# A nanobody against nucleoid-associated protein A2Y83_04975

The target is the bacterial nucleoid-associated protein A2Y83_04975.

Target sequence: MFNKLKQFKDMRDQAKQMQNALSKETAEGTGAWGKVKVTMDGNMEIIKLEIADEMMANKEKLADGIKDAHKDAMKRIQKIMAKKMQEMGGFGNFPWLS

Starting nanobody, numbered sequentially along the chain: QVQLQESGGGLVQAGGSLRLSCAASGTSYRVLFSGWYRQAPGKEREFVATIMWADVTVYADSVKGRFTISRDNAKNTVYLQMNSLKPEDTAVYYCAVAAAPGGSFVGAVAYWGQGTQVTVSS

A model of the two together, with the target as the first chain:
């Protein structure tokens, strides 16, 4: 009971600590055979998008490439987060969430 | 905000099975991770299982091969299927989620259920 009340009172600080730790994990996803690249961090934020010049000729192919690169980056970042959860004993045992 | 309701606990003989459910309700916060934790008397709360956004799962070594976490997004419900139960599995089982207002961990917080008792008799 008391631990839950403390958790509510500390919620903003814990969220900031979580965001900081997750921002240090990054992964790159690709689409359009490598001509579109999305870099994502552990907060699921896109931090970089790279588009090869030849993709600018076709909006639909570019849009599909971005979607694919984003999906690939999400998959890769989740794999990294799964490894961290295994090492730390789940997300609720992360120091910044307790 | 997210509210969690666990169910499915009870008394079962060793070797038996139980299925725990955790129904999530609340505002438009998105659940990014869901998980189960347990706490036996006199022990620290320990991790059991997590299911992530793209259905990637993580299990504690002590439950691998015996427990399965899953979810039904239509019901906003996460399940823990517990098979081959041992007396050592006796604990209060807590559902927990990490949830955020958007599609990222910006502004994410943890929510915990009230717990459901699982007792495995020898």
């Amino acid at each position: 009971m008391f631990n839950k009340l403390k958790q509510f009172k500390d919620m903003r600080d814990q969220a900031k600590q979580m965001q900081n730790a997750l921002s240090k994990e990054t992964a790159e996803g690709t689409g359009a055979w490598g001509k579109v690249k999305v870099t994502m961090d552990g907060n699921m934020e896109i931090i970089k998008l790279e588009i090869a010049d030849e993709m600018m000729a076709n909006k639909e192919k570019l849009a599909d490439g971005i979607k694919d690169a984003h999906k690939d980056a999400m998959k890769r970042i989740q794999k990294i987060m799964a490894k961290k959860m295994q090492e730390m004993g789940g997300f609720g045992n992360f120091p910044w969430l307790s | 905000q997210v509210q969690l309701q666990e169910s499915g606990g009870g008394l079962v003989q060793a070797g038996g099975s139980l299925r725990l459910s955790c129904a999530a309700s609340g505002t438009s916060y998105r659940v990014l991770f869901s998980g189960w934790y347990r706490q036996a008397p006199g022990k620290e709360r320990e991790f059991v299982a997590t299911i992530m956004w793209a259905d990637v799962t993580v299990y504690a070594d002590s439950v691998k091969g015996r427990f399965t976490i899953s979810r039904d997004n239509a019901k906003n419900t996460v399940y823990l299927q517990m098979n081959s139960l041992k007396p050592e599995d006796t604990a209060v089982y807590y559902c927990a989620v990490a949830a955020a207002p958007g599609g990222s961990f910006v502004g994410a917080v943890a929510y915990w259920g009230q717990g459901t008792q699982v007792t495995v008799s020898s």

Every structure and binding effect described here is predicted by computation, and none has been measured at the bench.

## CDR3 and CDR1

The first swap is F105L in CDR3, where the phenylalanine lies against target N43, M44 and M81 and shares a backbone hydrogen bond with N43. After F105L, the predicted affinity is higher, and this becomes the working design. Leucine keeps both interactions with N43 and trades the two methionines for target W96. A smaller, branched side chain may simply fit this spot more easily.

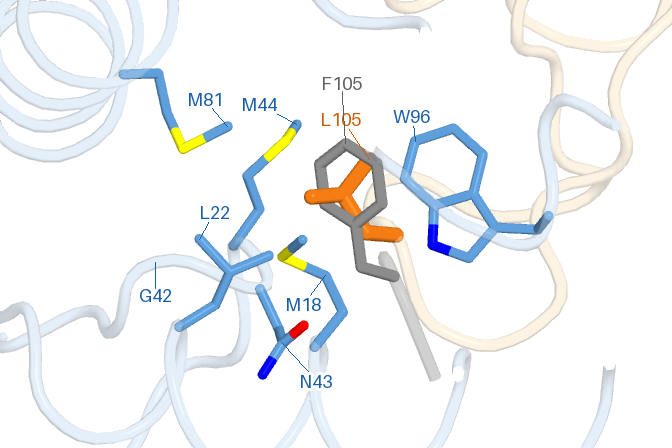
F105L beside target M18, L22, N43, M44, M81 and W96, with the old side chain gray, the new one orange and target residues blue. Throughout, dashed lines are the polar contacts of just the one model drawn; a bond that most other predictions lack is treated as absent in the text.

S34K changes a CDR1 serine that only grazes target F91. The substitution is predicted to be roughly neutral and is not kept. Lysine finds no steady partner, so its charge probably adds nothing.

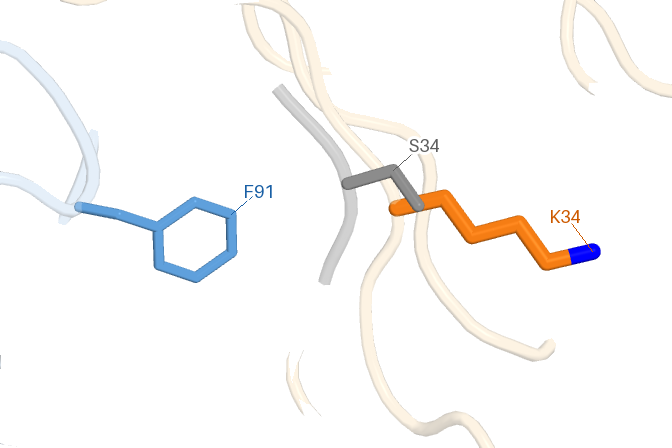
S34K near target F91.

## CDR2 and the helix around target Q78

In M52F/A110L, the original CDR2 methionine rests on target Q78, M81, A82 and M85, while the CDR3 alanine touches target L97. This form is computed to perform worse than the working design and is dropped. It cannot be placed reliably on the target, so there are no contacts to show which swap is responsible.

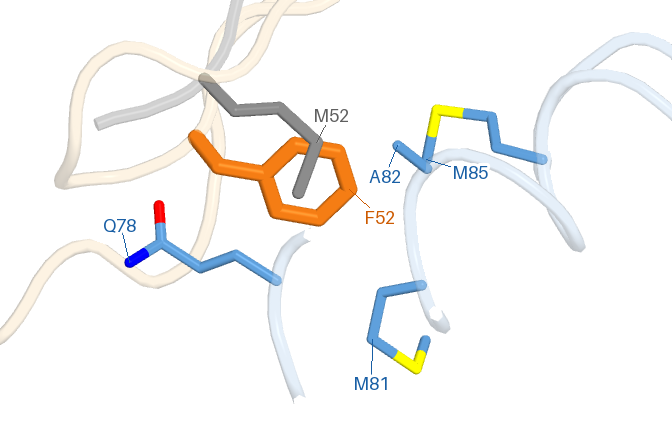
The M52F swap of the pair, with target Q78, M81, A82 and M85.

W53T replaces a CDR2 tryptophan that covers target M44, M74 and Q78 and hydrogen-bonds to Q78 through its backbone. Carrying W53T, the nanobody is predicted to be a far stronger binder, and the swap is kept. Threonine hydrogen-bonds to Q78, and binder F33, Y37 and A54 pick up target M44, G90 and K75, respectively. A small polar side chain probably suits the glutamine while letting its neighbours settle closer.

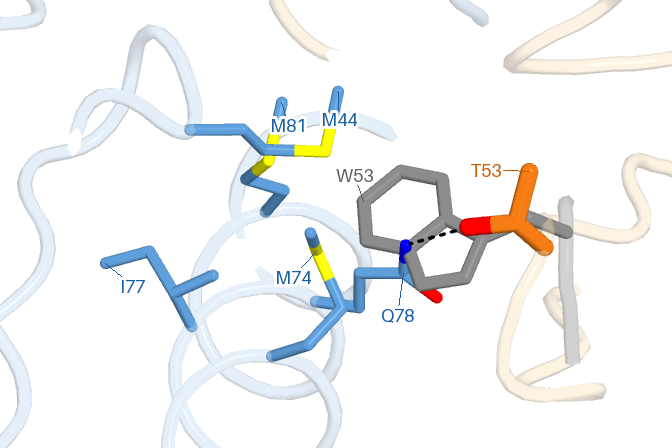
W53T among target M44, M74, I77, Q78 and M81.

M52F now comes alone, replacing the methionine on target Q78, M81, A82 and M85. The modelled interaction keeps about the strength of the working design, which remains F105L/W53T. The ring holds all these partners but M85, while binder F33 trades target M44 and M81 for W96. Gains and losses seem to cancel.

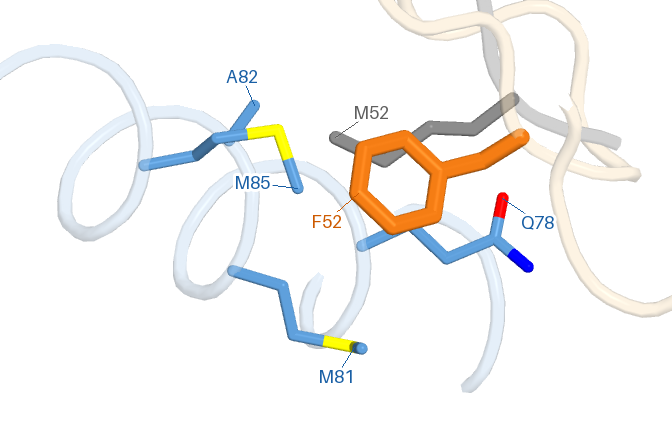
M52F against target Q78, M81, A82 and M85.

## The three loops and the target's nonpolar surface

F33P changes the CDR1 phenylalanine that sits among target M44, M81, M85 and F91. After F33P, the computed affinity is far lower, so phenylalanine stays. Proline makes no lasting contact, the nanobody shifts, and its framework Y37 loses a hydrogen bond to the backbone of target F91. The ring probably ties this hydrophobic cluster together, and proline may also distort the loop.

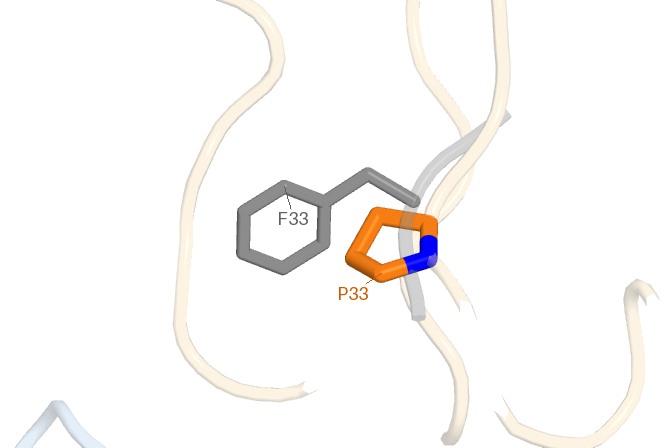
F33P, with the previous binder superimposed on the new pose.

V106H alters a CDR3 valine that leans on target E45. The swap is predicted to have little effect on affinity and is left behind. Histidine merely brushes the glutamate, which suggests that close packing here matters little.

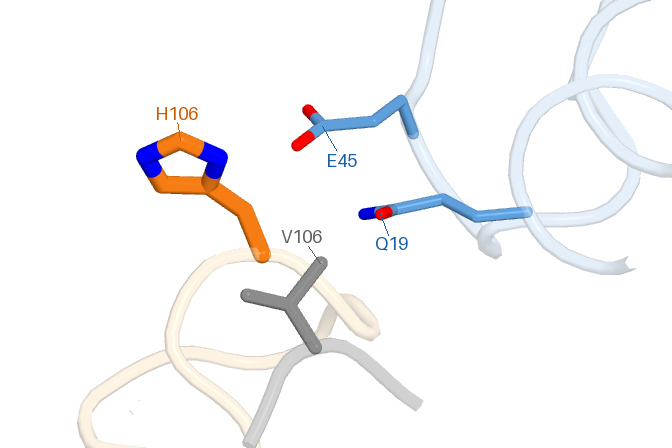
V106H near target Q19 and E45.

A54Y/A108L replaces two alanines. A54 in CDR2 touches target M74 and K75, its backbone bonded to Q78, and A108 in CDR3 touches target W96. In the model, this form performs on a par with the working design, and neither swap is retained. Tyrosine adds packing on target K71 and Q78, and leucine reaches L97. Contacts lost at binder L32, Y37 and V56 may offset the extra surface.

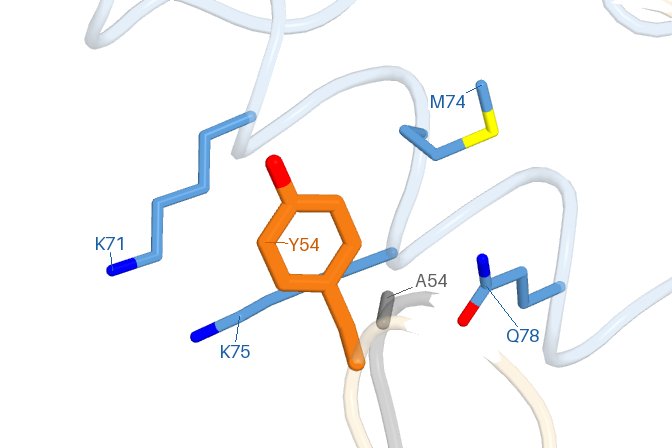
The A54Y swap of the pair, with target K71, M74, K75 and Q78.

L32D changes the CDR1 leucine resting on target M44. With it, the nanobody is expected to be a weaker binder, so leucine stays. Aspartate has no stable contact and the binder moves, with L105 reaching target M18 and Q19 and F33 leaving target M44. A carboxylate is probably a poor neighbour for that nonpolar side chain.

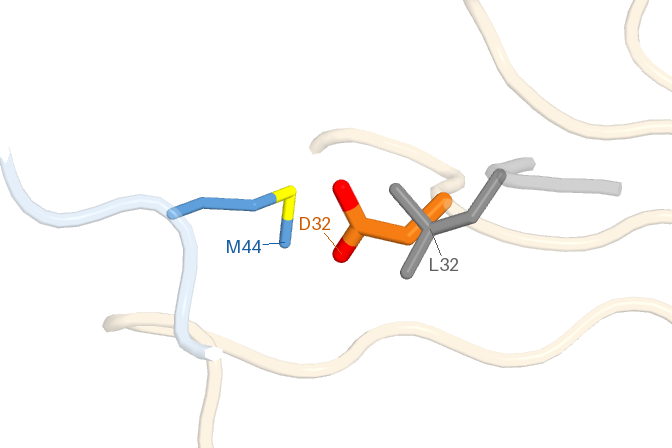
L32D beside target M44.

A98L replaces a CDR3 alanine in contact with target F91 and L97. The predicted interaction holds roughly its strength, and the working design is unchanged. Leucine keeps F91 and exchanges target L97 for W96, apparently an even trade.

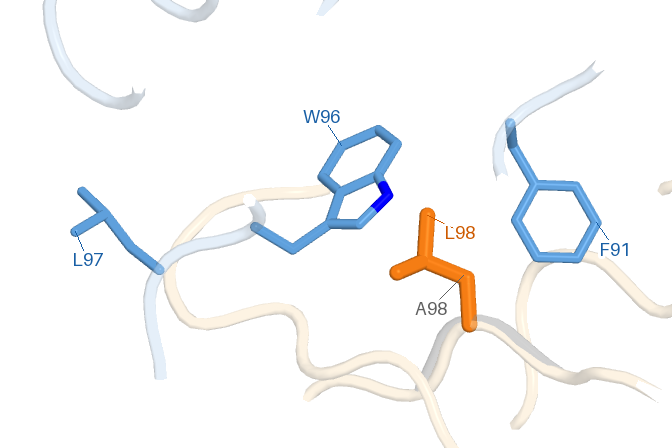
A98L with target F91, W96 and L97.

## CDR3 at the target's N43 loop

V56G/L105F changes a CDR2 valine lying on target K75, Q78 and K79, and restores the original CDR3 phenylalanine. In the current model, binder L105 touches target N43, M44, M81 and W96 and retains its backbone bond to N43. The pair sharply reduces predicted affinity and is discarded. No dependable pose emerges, and the two effects cannot be separated, although the earlier preference for leucine suggests that L105F contributes.

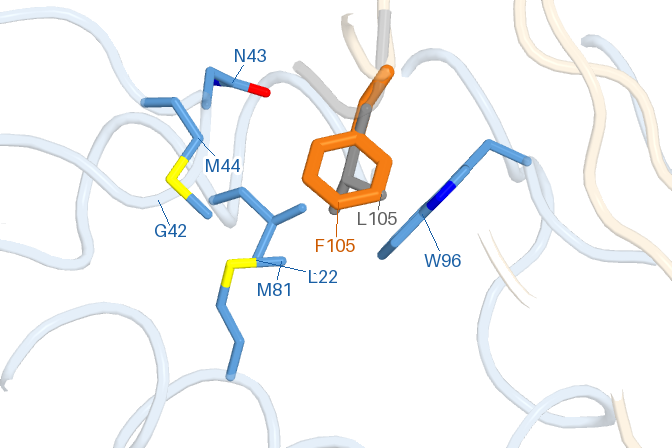
The L105F swap of the pair, with target L22, N43, M44, M81 and W96.

L105W changes only that leucine, between target N43, M44, M81 and W96. This form is predicted to perform far worse than the working design, so leucine remains. Tryptophan reaches target L22 but gives up M44 and the backbone bond to N43. Since leucine also outdoes phenylalanine, the site probably has limited room for an aromatic ring.

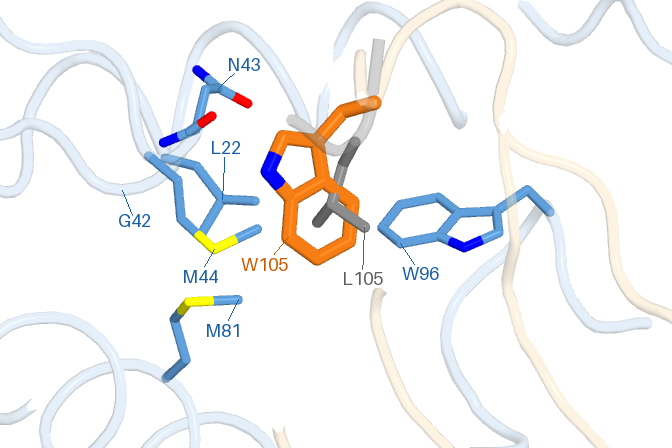
L105W among target L22, N43, M44, M81 and W96, with the previous binder superimposed on the new pose.

## The target's C-terminal tail and the preceding helix

M52F/A110F again replaces the methionine on target Q78, M81, A82 and M85 and the alanine on target L97. Carrying both swaps, the nanobody is predicted to bind more strongly, and both join the working design. F52 keeps all four helix contacts. F110 spreads over target M18, F94, P95 and W96 and forms a backbone hydrogen bond with L97, while binder A96, Y111 and W112 also gain contacts on this tail. Because M52F alone is neutral in the same background, A110F is the likely source of the gain, though it may need F52 alongside it.

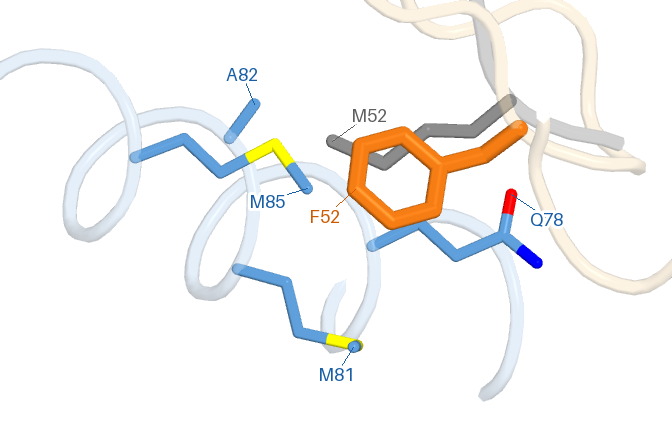
The M52F swap of M52F/A110F, with target Q78, M81, A82 and M85.

F33W/L105M changes the phenylalanine now touching target M85 and F91 and the leucine now touching target N43 and M44. The modelled interaction loses strength, and the pair is dropped. Tryptophan retains only F91, and methionine only N43, including the backbone bond. Binder F110 also loses target P95 and its bond to L97. The thinner packing probably explains the result, but neither swap can be singled out.

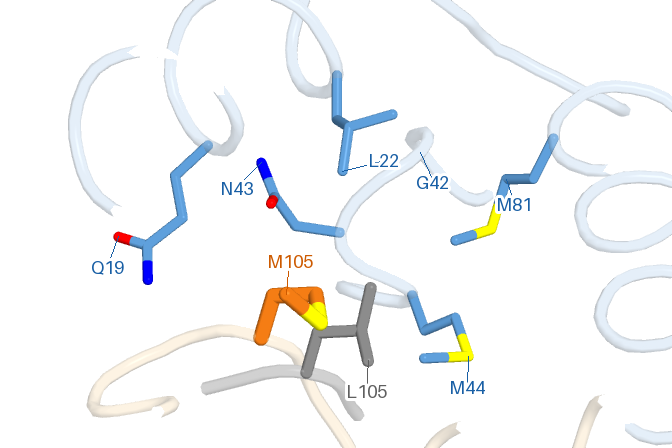
The L105M swap of the pair, with target Q19, L22, N43, M44 and M81.

F52V replaces the CDR2 ring that spans target Q78, M81, A82 and M85. After F52V, the predicted affinity is much lower, so phenylalanine stays. Valine reaches only Q78 and A82, the binder shifts, and its Y37 loses the bond to the backbone of target F91. Methionine and phenylalanine both serve here, so the position seems to need enough length to reach the target's two methionines.

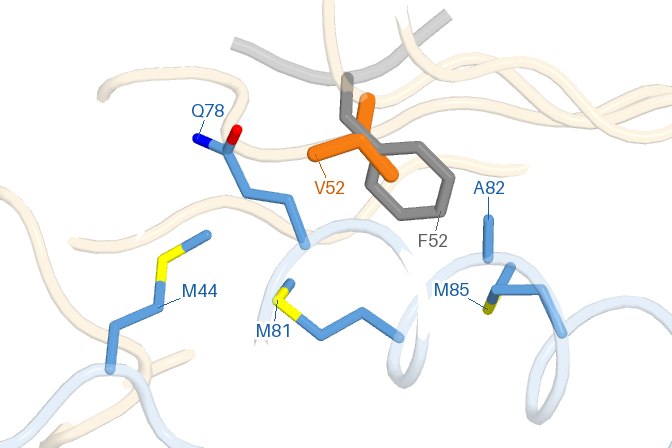
F52V with target M44, Q78, M81, A82 and M85.

V56W changes the CDR2 valine that now rests on target Q78 and K79. The substitution reduces computed affinity and is not kept. Tryptophan adds packing on target K75 and a hydrogen bond to its backbone, but binder F33, Y37 and D61 lose their interactions with target M85, G90 and Q86, respectively. The local gain appears to come at the expense of the wider fit.

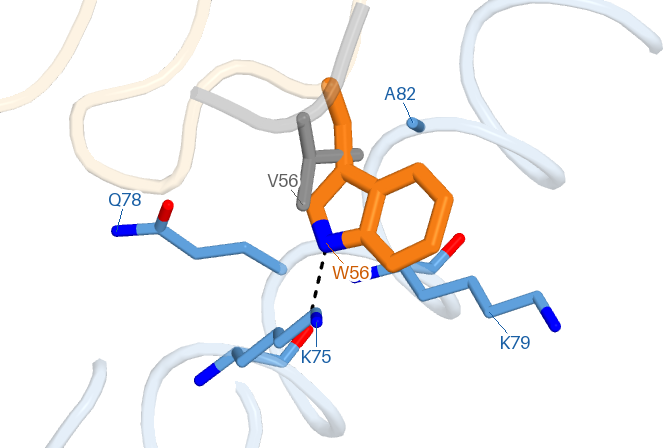
V56W against target K75, Q78, K79 and A82.

## The whole interface

The best design is F105L/W53T/M52F/A110F, which has a confidently modelled interface and is predicted to bind far better than the starting nanobody.

Final sequence: QVQLQESGGGLVQAGGSLRLSCAASGTSYRVLFSGWYRQAPGKEREFVATIFTADVTVYADSVKGRFTISRDNAKNTVYLQMNSLKPEDTAVYYCAVAAAPGGSLVGAVFYWGQGTQVTVSS

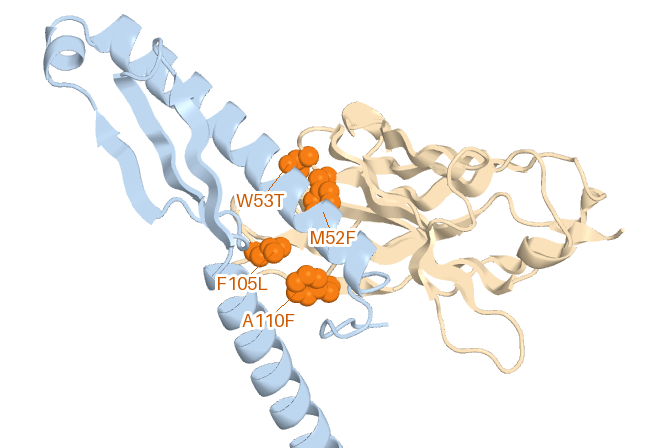
The final complex, with the target pale blue, the binder pale orange and the side chains that differ from the start shown as orange spheres.

The predictions favor a binder that covers three parts of this target with side chains of well-matched size. Along the helix from target K75 to Q86, they favor phenylalanine or methionine at binder position 52, a small hydrogen-bonding threonine at 53 and a compact valine at 56. At the target's N43 loop, they favor leucine at binder positions 32 and 105, with the backbone bond from 105 to N43 intact. Toward the target's tail, they favor aromatic rings: binder F33 on target M85 and F91, Y37 bonded to the F91 backbone, and F110, introduced together with F52, against target F94 to L97.

They argue against proline at binder position 33, aspartate at 32, a short side chain at 52, aromatic rings at 105 and tryptophan at 53 or 56. Added bulk seems to pay only when it makes new contacts while leaving most of the existing interface in place.